A binder for this site on bacterial ribosome-binding factor A must satisfy a chemically mixed surface, where charged side chains, exposed nonpolar groups and backbone amides lie close together across helices, loops and a short stretch of strand. Covering the nonpolar groups is generally favorable, but any polar group buried along with them needs a partner to replace the water it loses. All effects on binding described here are estimated from modeled structures, and none has been tested by experiment.

The target sequence is: MAEGRRVKRYADLIKRVVSEVIEFKLNDPNKGMVTLTRVKVSPDLRIATIYYTVLGDEKQRAKTKEVLNRSRSFIRSEIKPFITSRWLPELRFFYDETMDYAERIDSLLKSIKNDADSEEE

The starting binder, a nanobody (VHH), is: QLQLVESGGGLVQAGGSLRLSCTASGSILSSGWFRQGPGKEREFVAYISSRGGSRYYADSVKGRFTISRDNAKNTLYLQMNSLKSEDTAVYYCAAKAYIGGNWEHVWGKGTRVTVSS

Numbering is sequential along each chain and follows no antibody scheme. Residues belong to the binder unless assigned to the target. Each design is compared with the parent sequence, the best one up to that point.

Design 1 carries S50I/A94V/K96M. S50 grazes target E23 and F24, A94 grazes target M33 and L55, and K96 forms a salt bridge with target E23 and a hydrogen bond to the target V34 backbone. Predicted binding is essentially unchanged, and the parent sequence stays. I50 and V94 now pack against their neighbors, M96 lies against target E23 and M33, and W103 reaches target F24. Added nonpolar contact may offset the loss of the lysine's polar bonds.

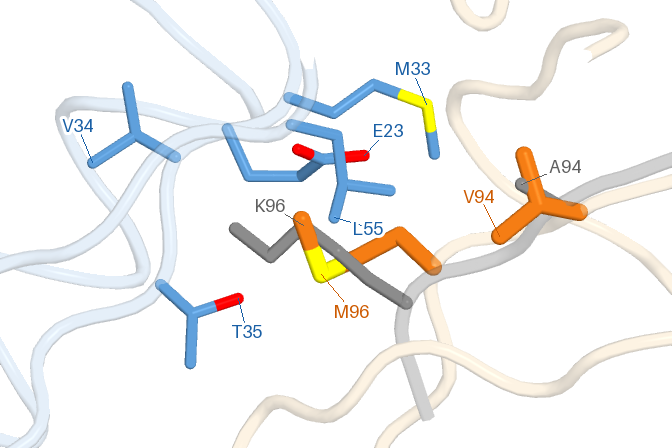
K96M and A94V near target E23, M33 and L55, with old side chains gray, new ones orange and target residues blue. These views use one predicted model apiece and draw its polar contacts as dashes; the text counts only contacts that most of the models share.

Design 2 introduces Y56F/A94L/H105G. Y56 rests on target P29, and A94 lies at the edge of target M33 and L55. H105 hydrogen-bonds to target T35 and the M33 backbone while packing against target T35 and L55. Computed binding goes down sharply. No reliable pose emerges, but glycine cannot replace the histidine's contacts, and leucine may crowd position 94.

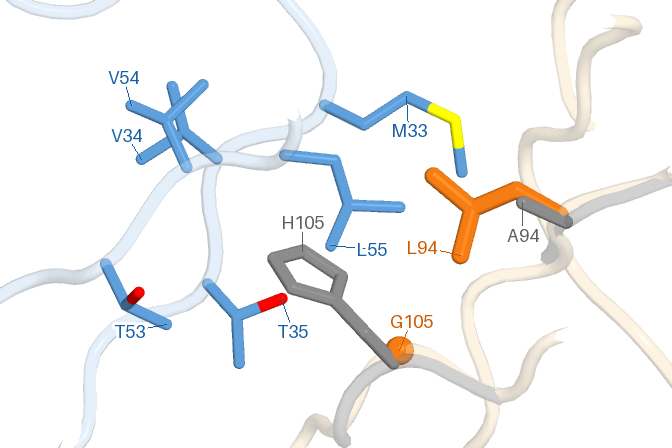
H105G and A94L laid onto the parent pose, with target M33, T35 and L55.

In design 3, S50M/H105Q replaces a serine in faint contact with target E23 and F24 and the histidine bonded to target M33 and T35. Predicted affinity is lower. The new contacts are uncertain; glutamine can form hydrogen bonds but may not reproduce the packing of the ring.

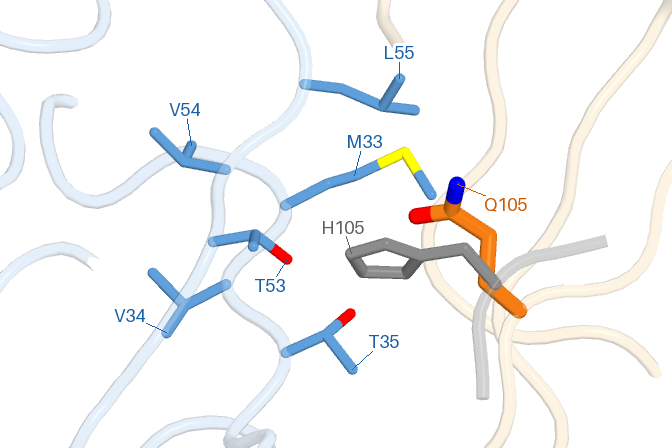
H105Q beside target M33, T35 and L55.

Design 4, K96Y/W103T/H105N, alters the lysine paired with target E23, the tryptophan lying on target S19 and the histidine at target T35. It is far inferior by the score and cannot be placed with confidence. Disturbing a salt bridge and aromatic packing together is a plausible cause.

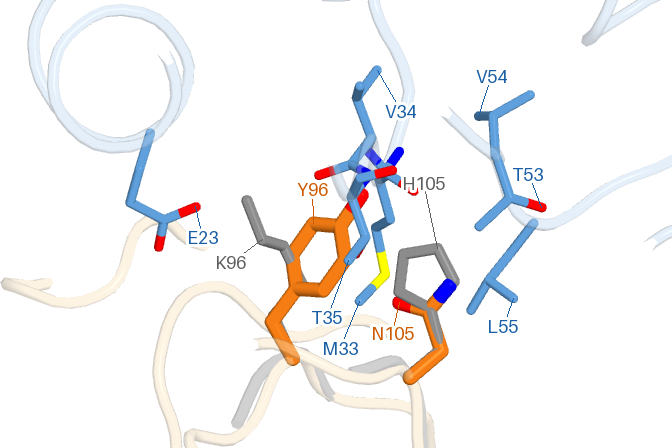
K96Y and H105N laid onto the parent pose, with target E23, V34, T35 and L55.

Design 5 combines G32Y/A94Y/H105W. Binder G32 and A94 only brush target M33, whose backbone accepts a hydrogen bond from H105. The set is predicted to diminish binding greatly. The pose is unresolved, though so many large rings around the same methionine may simply not fit.

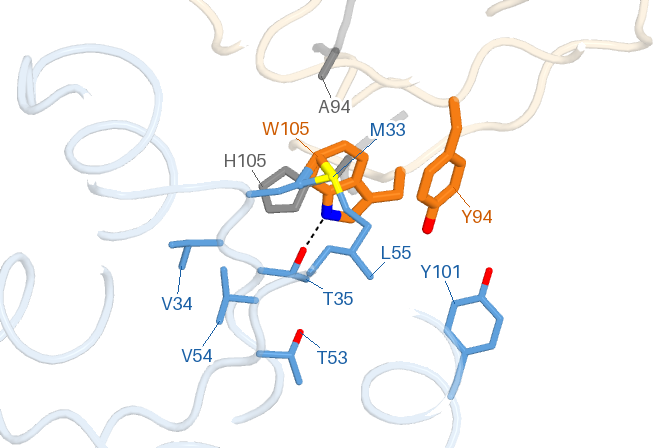
H105W and A94Y with target M33, T35, L55 and Y101.

Design 6 carries S30N/H105W. S30 hydrogen-bonds to target E23 through both backbone and side chain, and H105 sits against target T35 and L55. Predicted binding is strongly reduced, with no dependable geometry. Asparagine may misalign the bonds to the glutamate, tryptophan may be too large, or both.

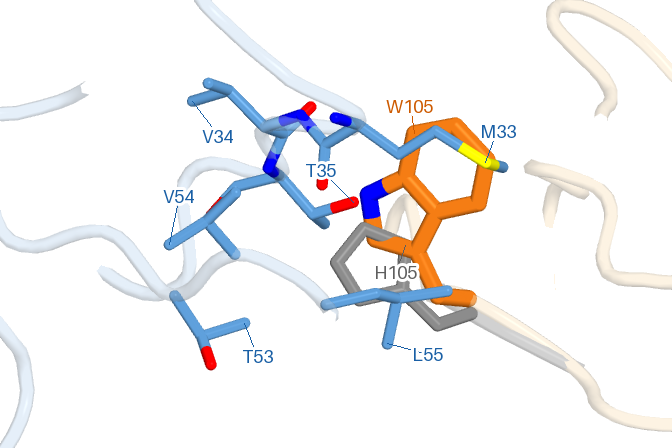
H105W laid onto the parent pose, with target M33, T35 and L55.

Design 7 introduces S50A/Y56H/E104D. S50 skims target E23 and F24, Y56 covers target P29, and E104 has no persistent partner. Computed binding holds about level, and the mutations are not kept. A50 keeps the serine's light contacts, H56 leaves the proline to graze target N30 and K63, and D104 just reaches target T35. H105 gains packing against target M33, which may compensate for the lost proline contact.

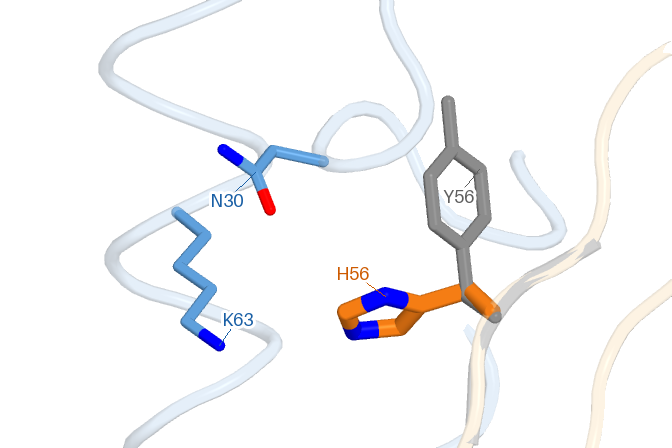
Y56H near target N30 and K63, with the parent laid onto the new pose.

Design 8 is S50R/Y98R/W103S. Of the original residues, W103 packs against target S19, S50 lightly meets target E23 and F24, and Y98 makes no lasting contact. Predicted affinity is much lower. No convincing pose is available, so loss of the indole surface and poor accommodation of the arginines both remain possible reasons.

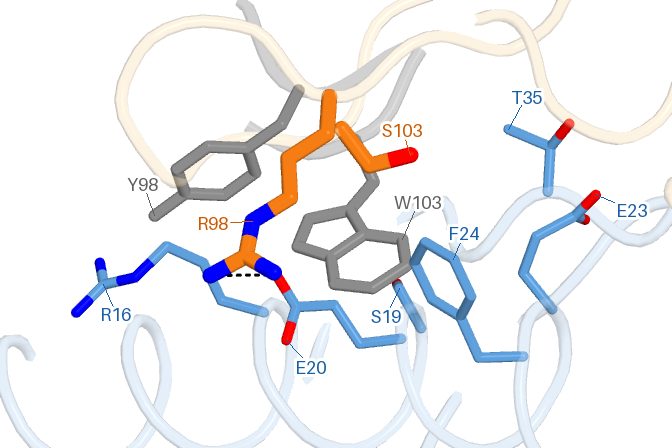
W103S and Y98R with target R16, S19, E20, E23 and F24.

Design 9 pairs L29Y/H105F. L29 lies against target E23, while H105 makes its polar and packing contacts with target M33, T35 and L55. Computed binding goes up sharply, and this becomes the parent sequence. In a shifted pose, Y29 packs against target F24, W103 moves from target S19 to F24, and F105 covers target M33, T35, T53 and L55. Aromatic packing appears to outweigh the histidine's hydrogen bonds, although neither mutation can be credited alone.

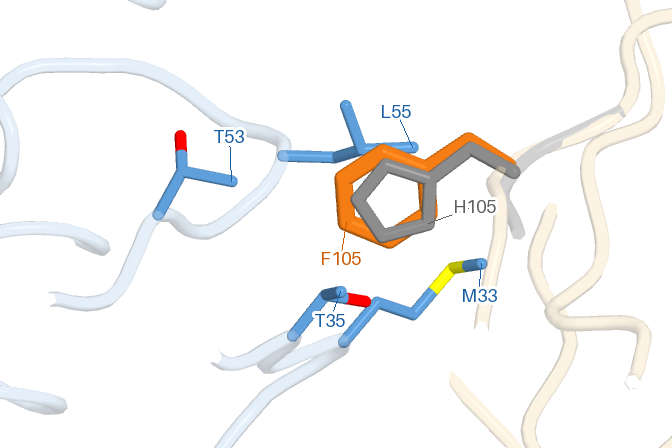
H105F among target M33, T35, T53 and L55, with the earlier binder laid onto the new pose.

Design 10 carries S30Y/Y47F/K96S. S30 and K96 both bond to target E23, and Y47 lies over target G32 and M33. Predicted binding is greatly reduced. The complex is poorly defined, but replacing both side chains that hold the glutamate probably leaves it without suitable partners.

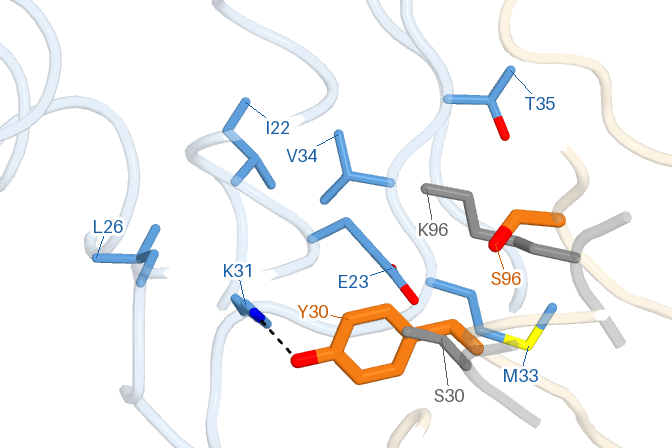
S30Y and K96S with target E23, M33 and V34.

In design 11, R55T/K96A changes an arginine that grazes target P29 and the lysine that engages target E23 and V34. The result is inferior by the score. T55 still grazes the proline, whereas A96 scarcely reaches target E23 and M33. Y56 and W103 pick up target Q60 and S19, respectively, and F105 loses target T53. Unlike methionine, alanine seems to offer too little packing to repay the lost polar bonds.

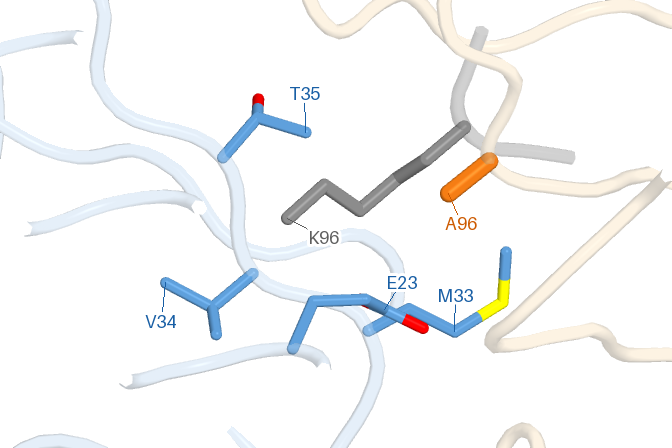
K96A with target E23, M33, V34 and T35.

Design 12 introduces A94R/F105K where A94 borders target M33 and L55 and F105 packs across the same patch. Computed binding goes down steeply, and no pose is trustworthy. Burying positive charges against these nonpolar side chains would be expected to carry a high desolvation cost.

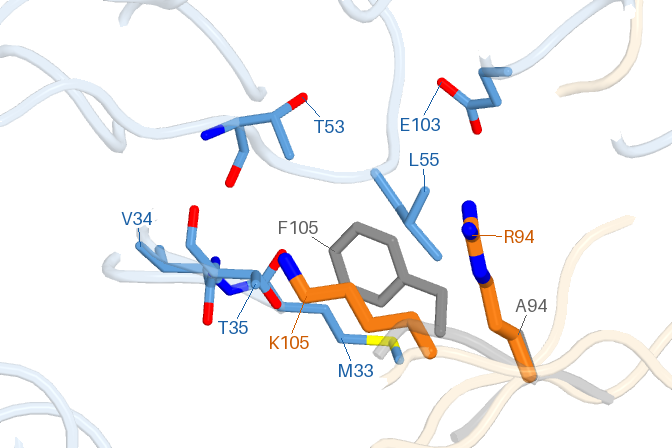
F105K and A94R laid onto the parent pose, with target M33, T35, L55 and E103.

Design 13 is S31D/S54G. S31 has marginal contact with target M33, while S54 hydrogen-bonds to the target N27 backbone and rests on target P29. The pair is predicted to diminish binding. D31 remains marginal, and G54 loses steady contact. As the pose shifts, Y47 bonds to the target P29 backbone and R51 packs against target F24, but K96 stops packing against target V34. These gains apparently fail to replace the hold of S54 on the target loop.

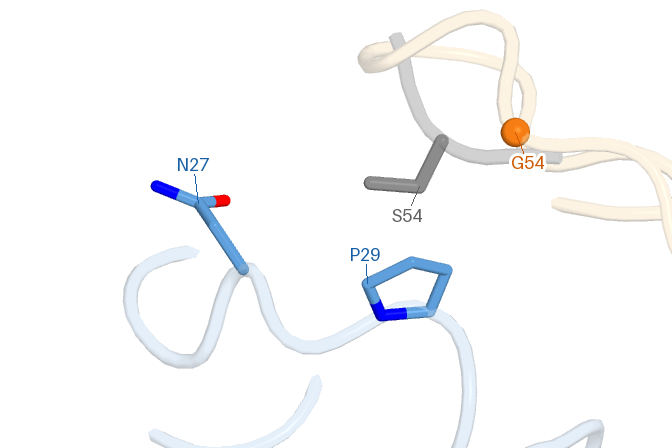
S54G beside target N27 and P29.

Design 14, Y29R/A95G, replaces the tyrosine lying on target F24 and an alanine that brushes target M33. Predicted affinity is far lower. With the pose uncertain, one can only infer that arginine suits the phenyl ring poorly or that glycine loosens the binder's backbone.

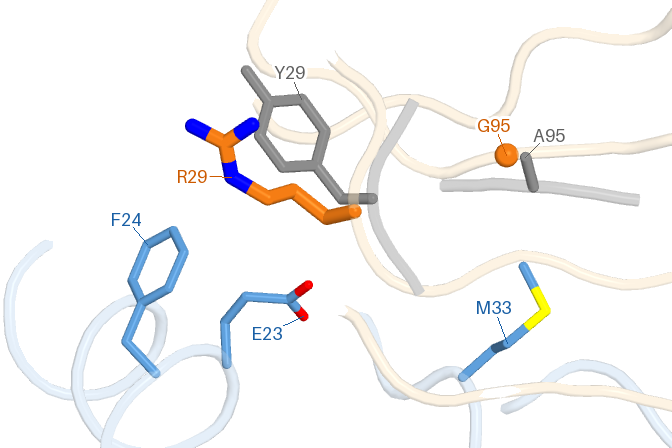
Y29R and A95G with target E23, F24 and M33.

Design 15 combines Y29R/S54V/A94I. Y29 contacts target F24, S54 engages target N27 and P29, and A94 skims target M33 and L55. This design is markedly inferior by the score and has no reliable pose. The outcome again casts suspicion on R29, although valine also removes a hydroxyl and isoleucine adds bulk.

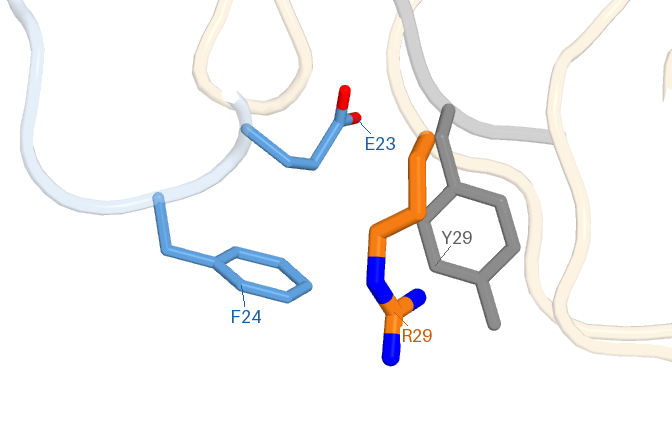
Y29R beside target E23 and F24.

Design 16 carries Y47G/R51T. Y47 packs against target G32 and M33, and R51 lightly touches target F24. Predicted binding is severely reduced. G47 hardly reaches target M33, T51 has no stable partner, and in the altered pose K96 and F105 lose packing against target V34 and T53, respectively. The tyrosine ring may help seat the binder for these other contacts.

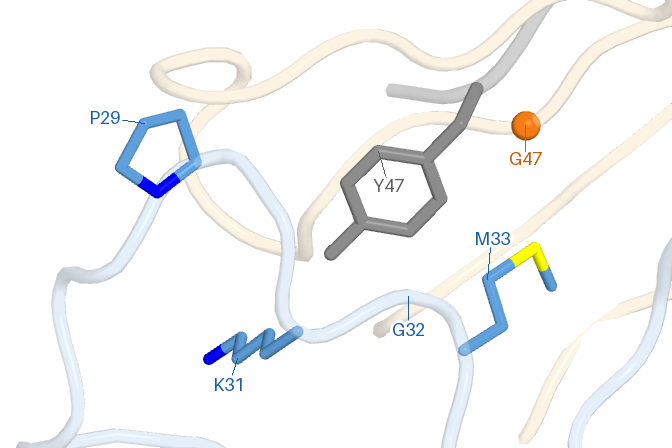
Y47G with target P29, K31, G32 and M33.

Design 17 introduces S30T/N102D/F105A. S30 hydrogen-bonds to target E23, N102 grazes target K15, and F105 spans target M33, T35, T53 and L55. The combination is predicted to boost binding and becomes the parent sequence. T30 preserves the bonds to the glutamate, D102 forms a salt bridge with target K15, and A105 retains packing only against target L55. The pose shifts, and Y47 gains hydrogen bonds to the backbone of target P29 and G32. The new polar contacts plausibly outweigh the lost ring, though the mutations' separate effects are unknown.

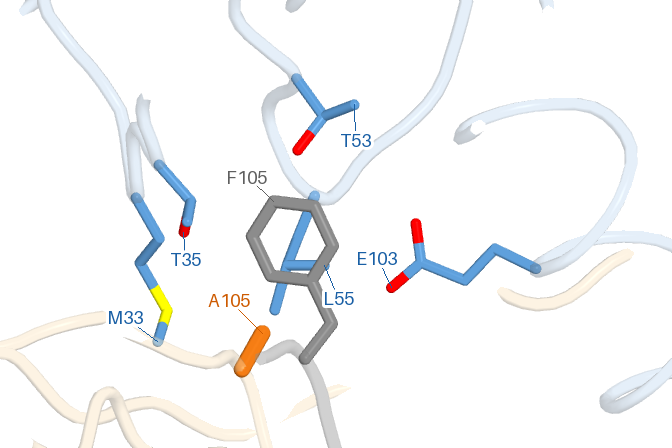
F105A with target M33, T35, T53 and L55.

Design 18 is G32Y/A105W. Binder G32 is in slight contact with target M33, and A105 rests on target L55. Computed binding goes down substantially. Both new rings pack against target M33, with Y32 bonding to the target G32 backbone and W105 to that of target V34. The binder moves, however, bringing W107 onto target M33 while Y47 loses its backbone hydrogen bonds and its packing against target G32. The added bulk seems to displace better contacts than it creates.

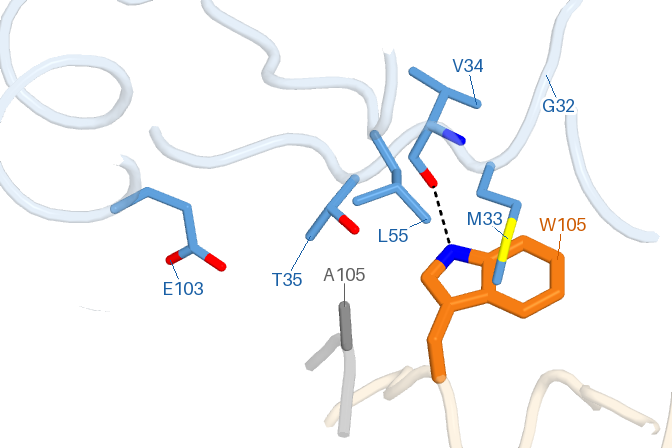
A105W with target G32, M33, V34, T35 and L55.

The best design overall is design 17, which carries L29Y/S30T/N102D/H105A relative to the start. Its predicted affinity is much higher than that of the starting binder, and its interface is modeled with moderate confidence.

Its sequence is: QLQLVESGGGLVQAGGSLRLSCTASGSIYTSGWFRQGPGKEREFVAYISSRGGSRYYADSVKGRFTISRDNAKNTLYLQMNSLKSEDTAVYYCAAKAYIGGDWEAVWGKGTRVTVSS

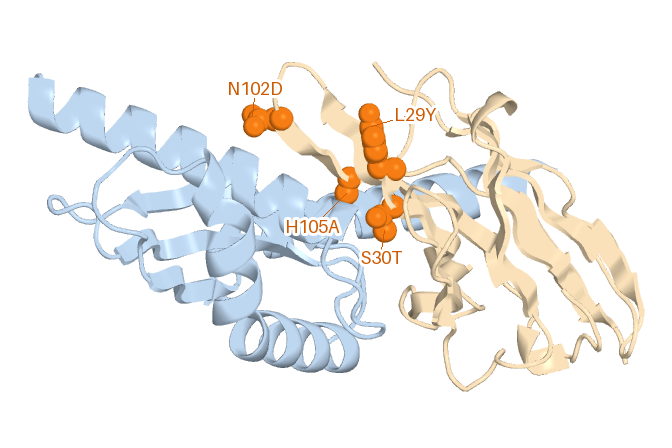
The whole final complex, with the target pale blue, the binder pale orange and side chains that differ from the start as orange spheres.

The predictions favor a binder that pairs the target's charges and covers its nonpolar groups without crowding them, although the role of each position is inferred from combined mutations. Target E23 is best served by a small hydroxyl side chain at binder position 30 and lysine at 96; methionine at 96 is tolerated alongside added packing elsewhere. Aspartate at 102 complements target K15. Aromatic residues at 29 and 103 cover target F24, while Y47 supplies both a ring and hydrogen bonds to the target loop from P29 to M33, supported by Y56.

Around target M33 and L55, the models favor F34 and W107, alanine or valine at 94, and phenylalanine or alanine at 105, the latter in the company of T30 and D102. They disfavor designs that put tryptophan or glycine at 105, tyrosine at binder position 32, anything larger than valine at 94, or positive charge at 29, 94 or 105. They likewise disfavor designs that trim Y47, S54, K96 or W103 to very small side chains.